Engineer: The target is the YHS domain-containing (seleno)protein from Sedimentitalea, possibly just one domain of it: MMKMTPFPHLQLSWLATLCIGLIGAMSMAHADAPVFSADHGKAVDGYDVVTYFNSDTPLPGDPMHAVIWKGAVWQFVSRQNREQFEANPRAYAPQYGGYCAFGVSQGMVLETDPMLYRIEGGKLYLIHNKAVWSQWVEDMAGYIAEADTRWPTVLRDD

The starting minibinder is: DELEKAVEALEKYPEEGIEQIYQILQNDDSSNESRKLAYKLLDEIAKNEELQKIFKEKVPGFKIDEDGDTILRKYTPEELKQ

Analyst: Every structure and binding outcome here comes from computation, and none from measurement.

Engineer: Can you tell me whether L41I/D67N/L72A makes this a weaker binder in the predictions?

Analyst: Yes, it is predicted to be far weaker, so the starting design remains the incumbent. Binder L72, on the second strand, makes a backbone hydrogen bond with target I68 and packs against it. Alanine keeps the bond but loses the packing. Binder N67, in a loop, still touches target R90 but lacks aspartate's salt bridge, while helical position 41 has no steady contact either way. Either loss could matter.

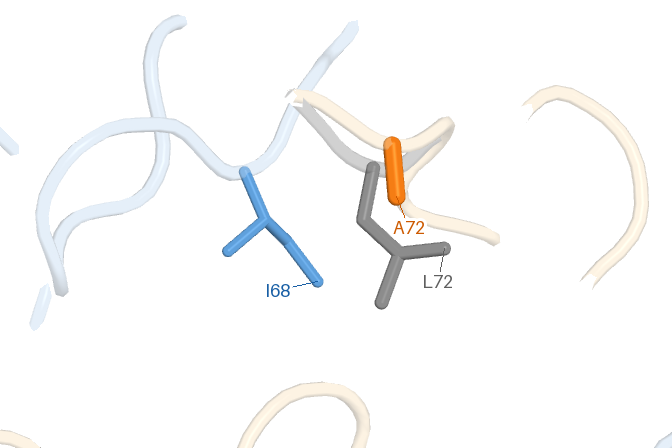
L72A is shown beside target I68, with the old side chain gray, the new one orange and target residues blue. These views use one predicted model apiece and draw its polar contacts as dashes; the text follows the consensus of the predictions, so the two can differ.

Engineer: Would I71K be expected to bind less well than the incumbent?

Analyst: Yes, far less well. Binder I71, also on the second strand, nestles against target V67, W69, E86 and P89. With lysine, no reliable bound arrangement emerges. A charge probably suits this largely nonpolar patch poorly, even with a glutamate nearby.

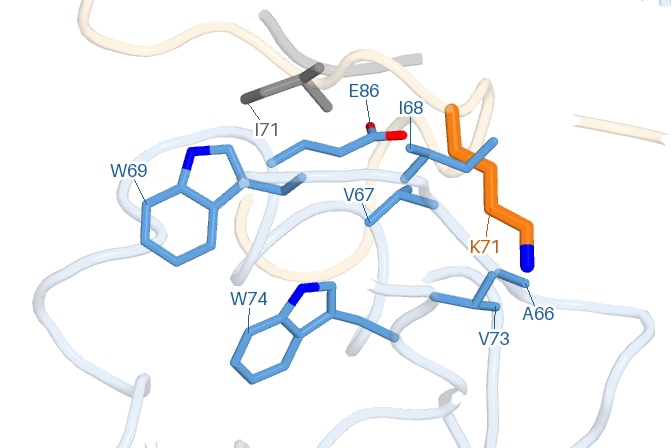
I71K is laid onto the earlier design's pose, with target residues including V67, W69 and E86.

Engineer: Does A6E enhance predicted binding?

Analyst: No, predicted binding is about the same, and the incumbent stays. The alanine in the binder's first helix has no steady partner. Glutamate reaches target T17 as the pose shifts, but that touch appears to add little.

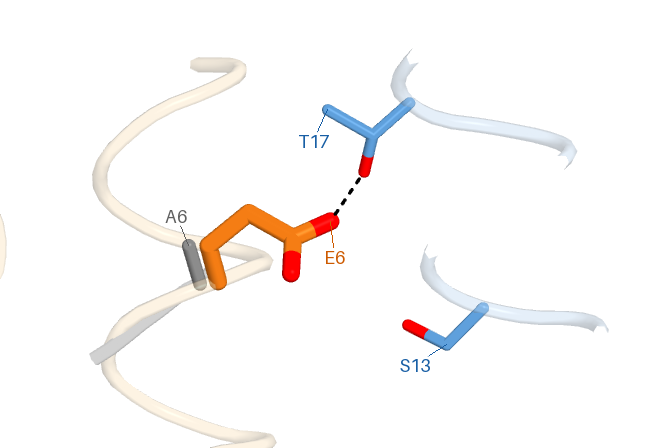
A6E is shown near target S13 and T17, with the old binder laid onto the new pose.

Engineer: Should D65E go into an affinity-maturation round?

Analyst: No, it seems to undermine modelled binding severely. Binder D65, on the first strand, hydrogen-bonds to target W69. Glutamate keeps that bond and adds packing on target W69 and P89, so the contacts alone don't explain the drop. The pose shifts, perhaps to accommodate the extra methylene.

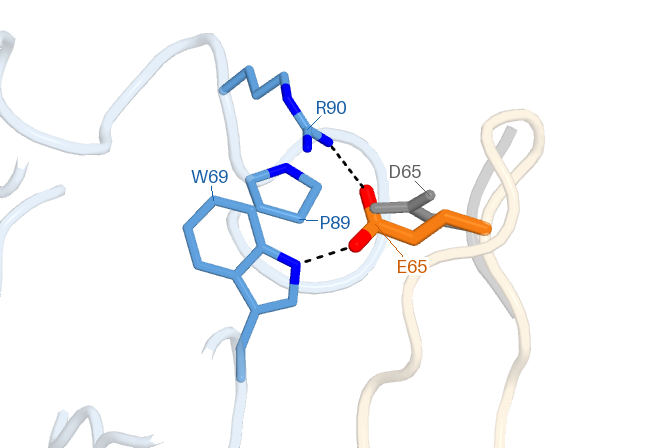
D65E is shown with target W69, P89 and R90.

Engineer: Does L72K make this a better binder in the model?

Analyst: No, the model makes it a far worse one. Where binder L72 has a backbone bond and packing with target I68, lysine leaves no dependable placement at all. As a lone change, it suggests that this strand position needs a nonpolar side chain against the isoleucine.

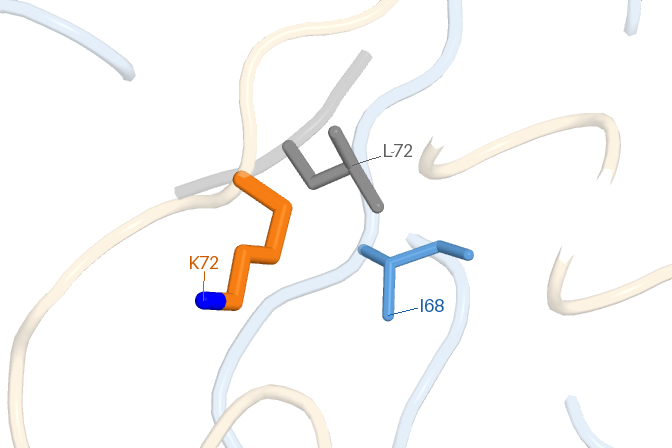
L72K is shown with target I68.

Engineer: I wonder whether Q20A/S34T/K74Q weakens predicted binding.

Analyst: Yes, the predicted weakening is large. Binder K74, just past the second strand, bonds to the backbone of target A66 and packs on target A66, I68 and V73. Glutamine retains only the A66 contacts, perhaps missing lysine's long hydrocarbon stem. In the binder's helices, A20 still meets target L15 and T34 only grazes target I23. The shifted pose also loses the salt bridge from binder D69 to target R90, and no single change can be blamed.

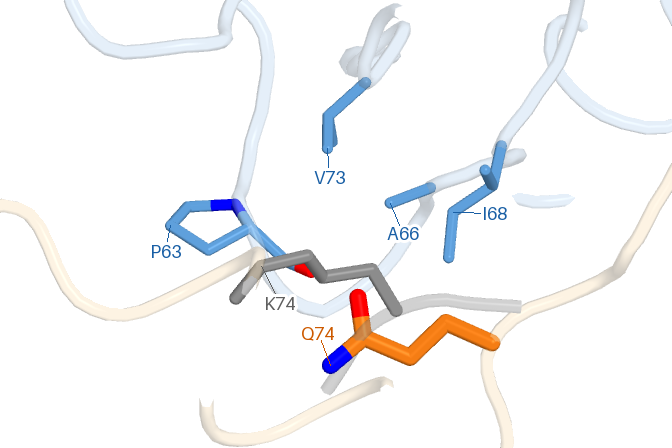
K74Q is shown with target P63, A66, I68 and V73.

Engineer: Would E16R/R73K/E79L bind less well than the incumbent in the model?

Analyst: No, about as well by prediction, so it isn't adopted. On the second strand, binder K73 loses arginine's salt bridge to target E86 and remains near the like-charged target R82. Binder R16, in the second helix, gains packing on target L15, while position 79 only brushes target M64 before and after. The bridge may be dispensable, or its loss may be offset.

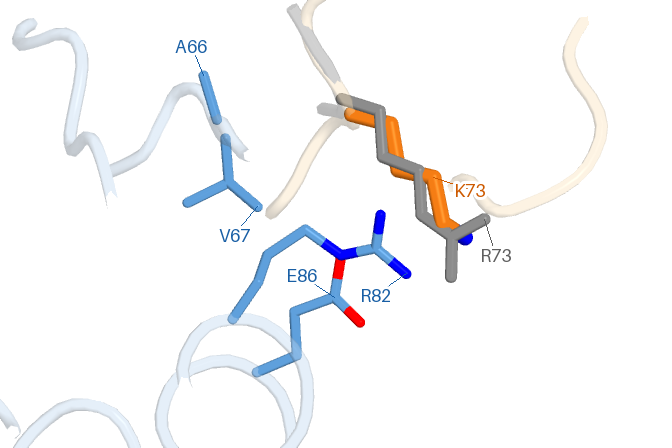
R73K is shown with target A66, V67, R82 and E86.

Engineer: Does A9V strengthen modelled binding?

Analyst: No, modelled binding is essentially unaltered, and the incumbent stands. Binder A9, in the first helix, rests on target W14. In a shifted pose, valine meets target A16 and C19 instead, apparently an even exchange of small nonpolar contacts.

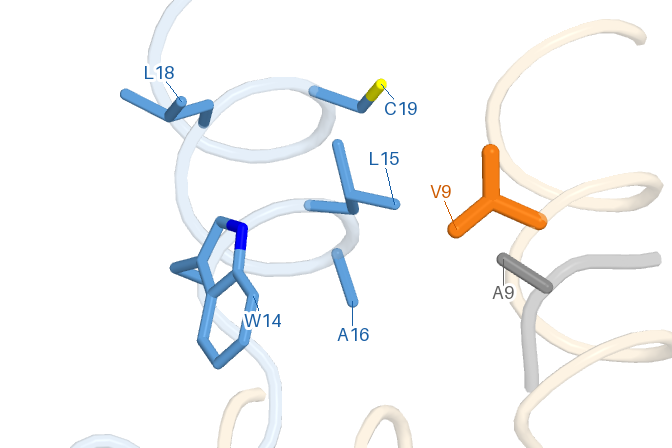
A9V is shown with target residues including W14, A16 and C19.

Engineer: Does Q26M belong in an affinity-maturation round?

Analyst: Yes, it seems to boost predicted binding, and this mutant becomes the incumbent. The glutamine in the binder's second helix has no steady contact, whereas methionine packs on target A66 and V73. The pose shifts, bringing binder Y22 and L25 onto target I68, though binder I71 loses some packing and binder D69 loses its bridge to target R90. Better coverage of the nonpolar strand surface plausibly outweighs those losses.

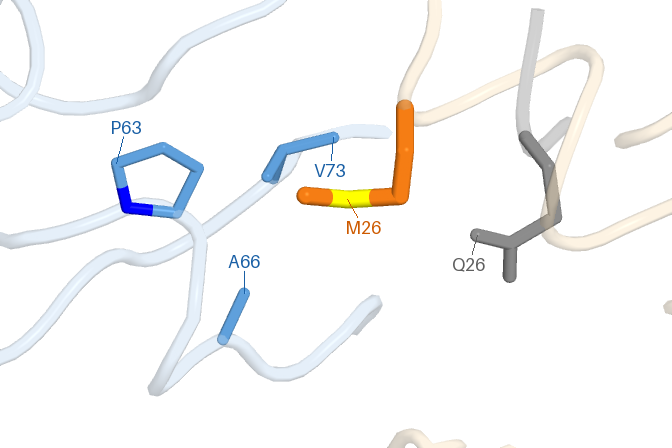
Q26M is shown with target P63, A66 and V73.

Engineer: Does Y13K make the incumbent a better binder by prediction?

Analyst: No, a far worse one is predicted. Binder Y13, in a loop, only skims target F7 and Q11, and lysine finds no steady partner. As the pose shifts, binder M26 leaves target A66 and V73 for I68, and binder Y22 loses target I68. The effect may be indirect, through how the helices sit.

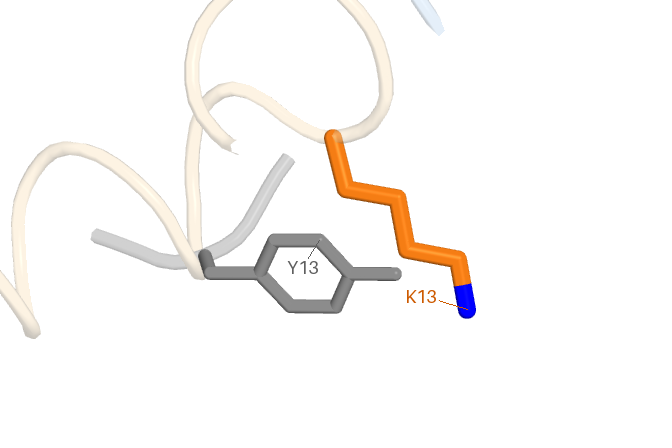
Y13K is shown with the old binder laid onto the new pose and no target residue close enough to draw.

Engineer: Might you tell me whether Y13K/D29N/E79Q is predicted to be a weaker binder?

Analyst: Yes, the prediction is weaker, so the Q26M design stays. Binder loop residues K13 and N29 have no steady contacts, although Q79, in the last helix, gains a hydrogen bond to the backbone of target M64. The binder adopts a different pose, and these contacts don't account for the decline.

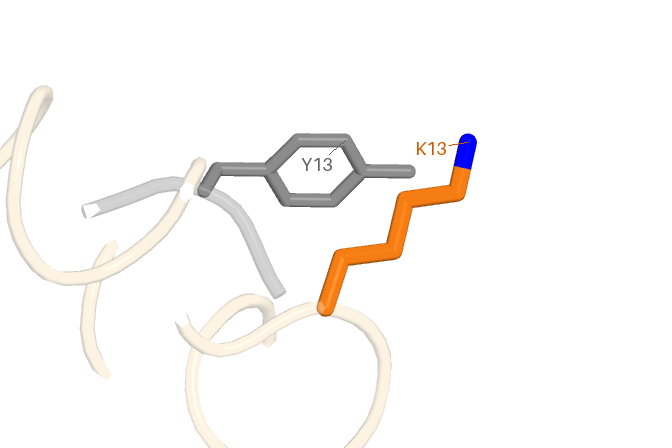
Y13K in this mutant is shown with the old binder laid onto the new pose and no target residue in range.

Engineer: Would E79Q alone be expected to bind less well than the incumbent?

Analyst: No, it is expected to bind better, and it joins Q26M in the new incumbent. Binder E79 has no steady contact, but glutamine packs on target M64 and hydrogen-bonds to its backbone. An amide can donate a hydrogen bond where a carboxylate cannot, which may explain the gain. The shifted pose restores the bridge from binder D69 to target R90, while binder M26 loses target A66 and V73.

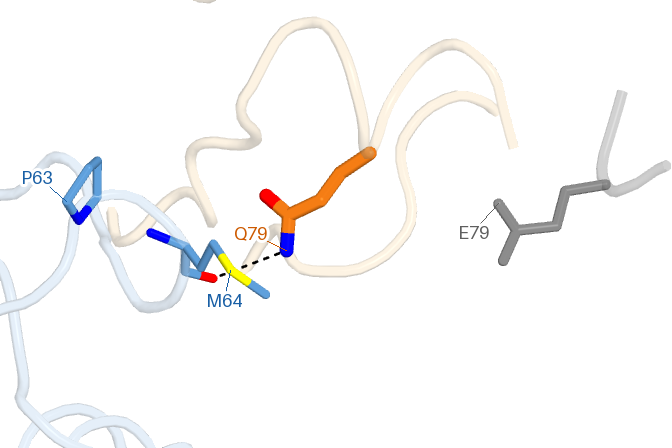
E79Q is shown near target P63 and M64, with the old binder laid onto the new pose.

Engineer: Does D65E enhance predicted binding on this background?

Analyst: No, it reduces predicted binding. Here binder D65 both hydrogen-bonds to target W69 and forms a salt bridge with target R90. Glutamate keeps the hydrogen bond and touches target P89, but loses the bridge. The same charge fares worse on both backgrounds, so aspartate's shorter reach probably matters.

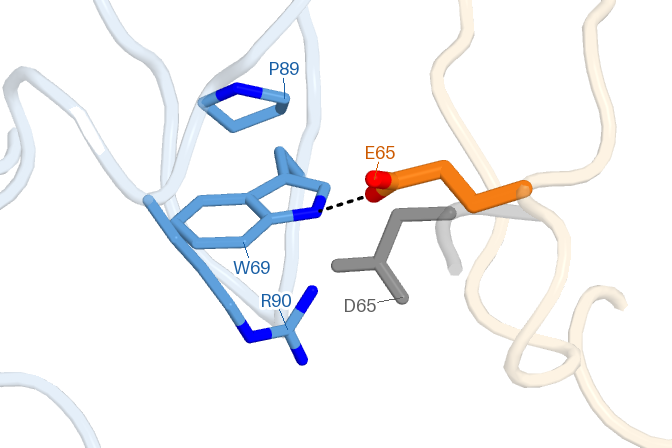
D65E on this background is shown with target W69, P89 and R90.

Engineer: Should E16L/K36G/L72E be taken into affinity maturation?

Analyst: No, it seems to undermine computed binding badly, leaving no trustworthy pose. Binder E16 and K36 have no steady target contacts, whereas binder L72 lies against target I68. A charge there is the likely problem, as with L72K, though glycine could also destabilize the third helix.

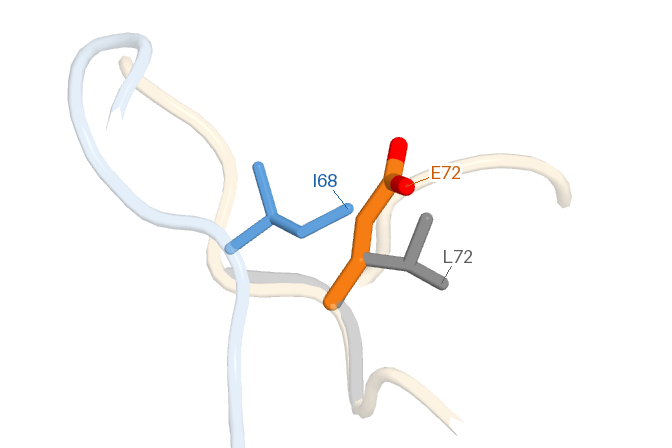
L72E is shown with target I68.

Engineer: Does Y13K/I24T/E66K make this a better binder in the model?

Analyst: Yes, the model says it does, and all three changes enter the incumbent. None of these positions has a steady contact beforehand. Now binder K13 packs on target W14, and binder K66, in the loop between the strands, packs on target N88. Binder T24, in the second helix, stays out of contact. Lysine's stem can lie well against an aromatic ring, but the credit can't be divided. Given its earlier results, Y13K appears to depend on context.

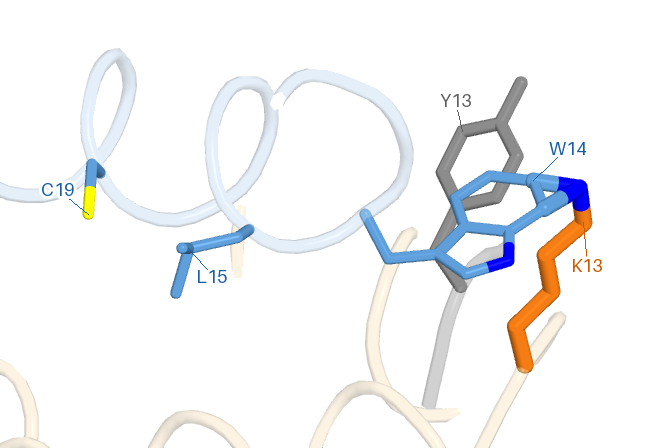
Y13K is shown with target W14, L15 and C19.

Engineer: I am wondering whether Y39L gives a weaker predicted binder.

Analyst: Yes, weaker by prediction, so tyrosine stays. Binder Y39, in the third helix, covers target I68 and G71, while leucine touches only G71. Binder L37 also loses target L22. The larger ring is probably needed to span this surface, and nonpolar character alone seems insufficient.

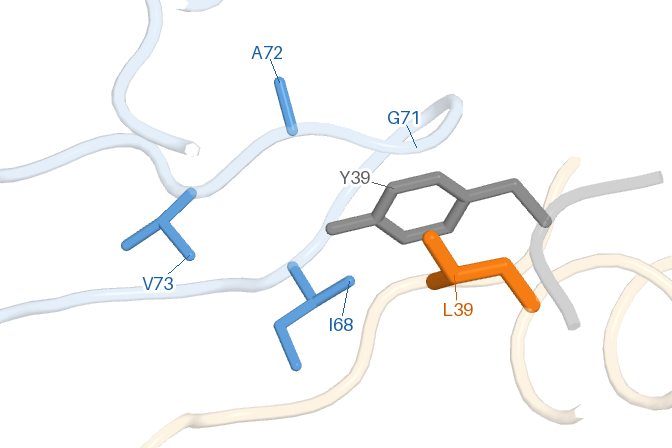
Y39L is shown with target I68, G71, A72 and V73.

Engineer: Would T70I bind less well than the incumbent, going by the predictions?

Analyst: Yes, it is predicted to bind less well. Binder T70, on the second strand, has only glancing contact with target I68, W69 and K70, and isoleucine merely grazes the first two. The added nonpolar bulk finds no real packing, though the contacts give no clear reason for a loss.

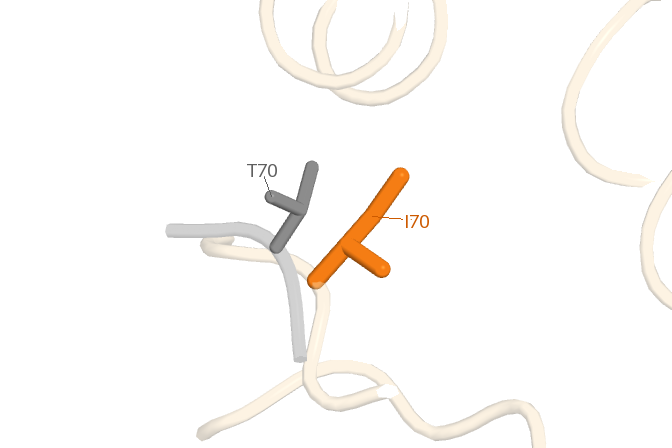
T70I is shown with no target residue close enough to draw.

Engineer: Does T70F enhance modelled binding?

Analyst: No, it reduces modelled binding. Like threonine, the ring only brushes target I68, W69 and K70. Elsewhere some contacts form and others go, including that of binder K66 with target N88. Both replacements are larger and lack a hydroxyl, so a small polar residue may suit this position better.

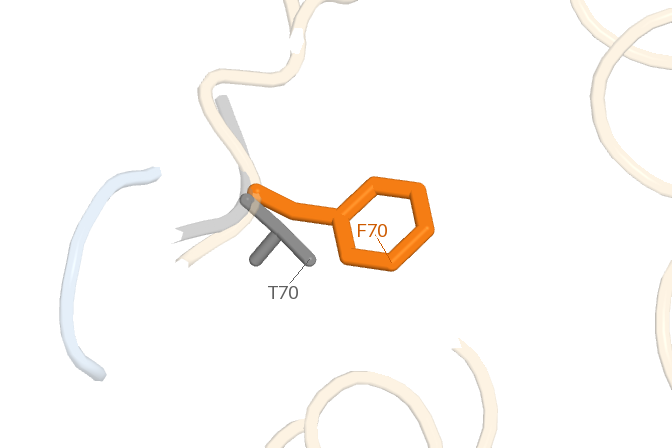
T70F is shown with no target residue in drawing range.

Engineer: Is I71T one for the affinity-maturation round?

Analyst: No, it seems to undermine predicted binding. In the incumbent, binder I71 packs on target V67, W69 and E86, and threonine keeps only W69. Threonine is also beta-branched and suits a strand, so the likely shortfall is in size and nonpolar surface.

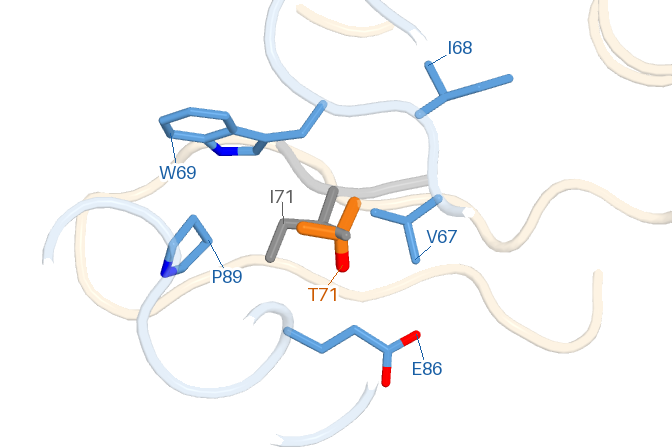
I71T is shown with target V67, I68, W69, E86 and P89.

Engineer: Which design comes out best overall?

Analyst: The one carrying Y13K/I24T/Q26M/E66K/E79Q, which has a confidently modelled interface and is predicted to bind far better than the start: DELEKAVEALEKKPEEGIEQIYQTLMNDDSSNESRKLAYKLLDEIAKNEELQKIFKEKVPGFKIDKDGDTILRKYTPEQLKQ

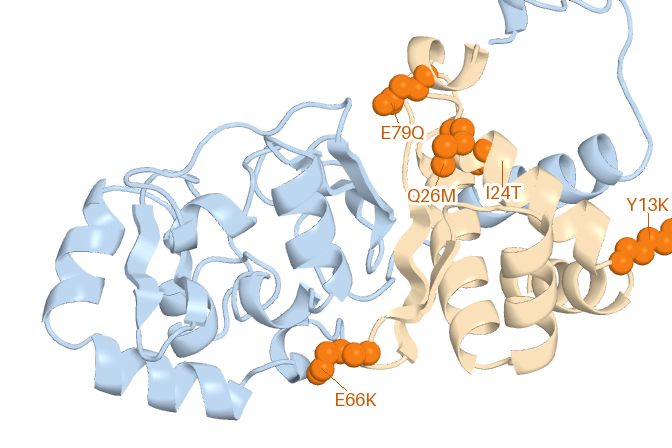
The whole final complex is shown with the target pale blue, the binder pale orange and side chains that differ from the start as orange spheres.

Engineer: What does this target want from a binder?

Analyst: The predictions favor a strand paired with the target's A66 to W69 stretch through the backbones of binder L72 and K74. They favor substantial nonpolar side chains at binder 71 and 72, with isoleucine against target V67 and W69 and leucine against target I68. Binder Y39 adds a broad ring over target I68, and the long stem of binder K74 may help cover it too.

Around that core, they favor a short aspartate at binder 65 for target W69 and an amide at binder 79 for the backbone of target M64. Binder D67 and D69 meet the positive charge of target R90, though neither is tested alone. Methionine at binder 26 helps when introduced, but its direct contacts don't persist, and the lysines at binder 13 and 66 are supported only together with I24T. The first-helix changes make little difference.

The predictions argue against charge at binder 71 or 72, smaller side chains at 39 or 71, a longer acid at 65 and nonpolar bulk at 70.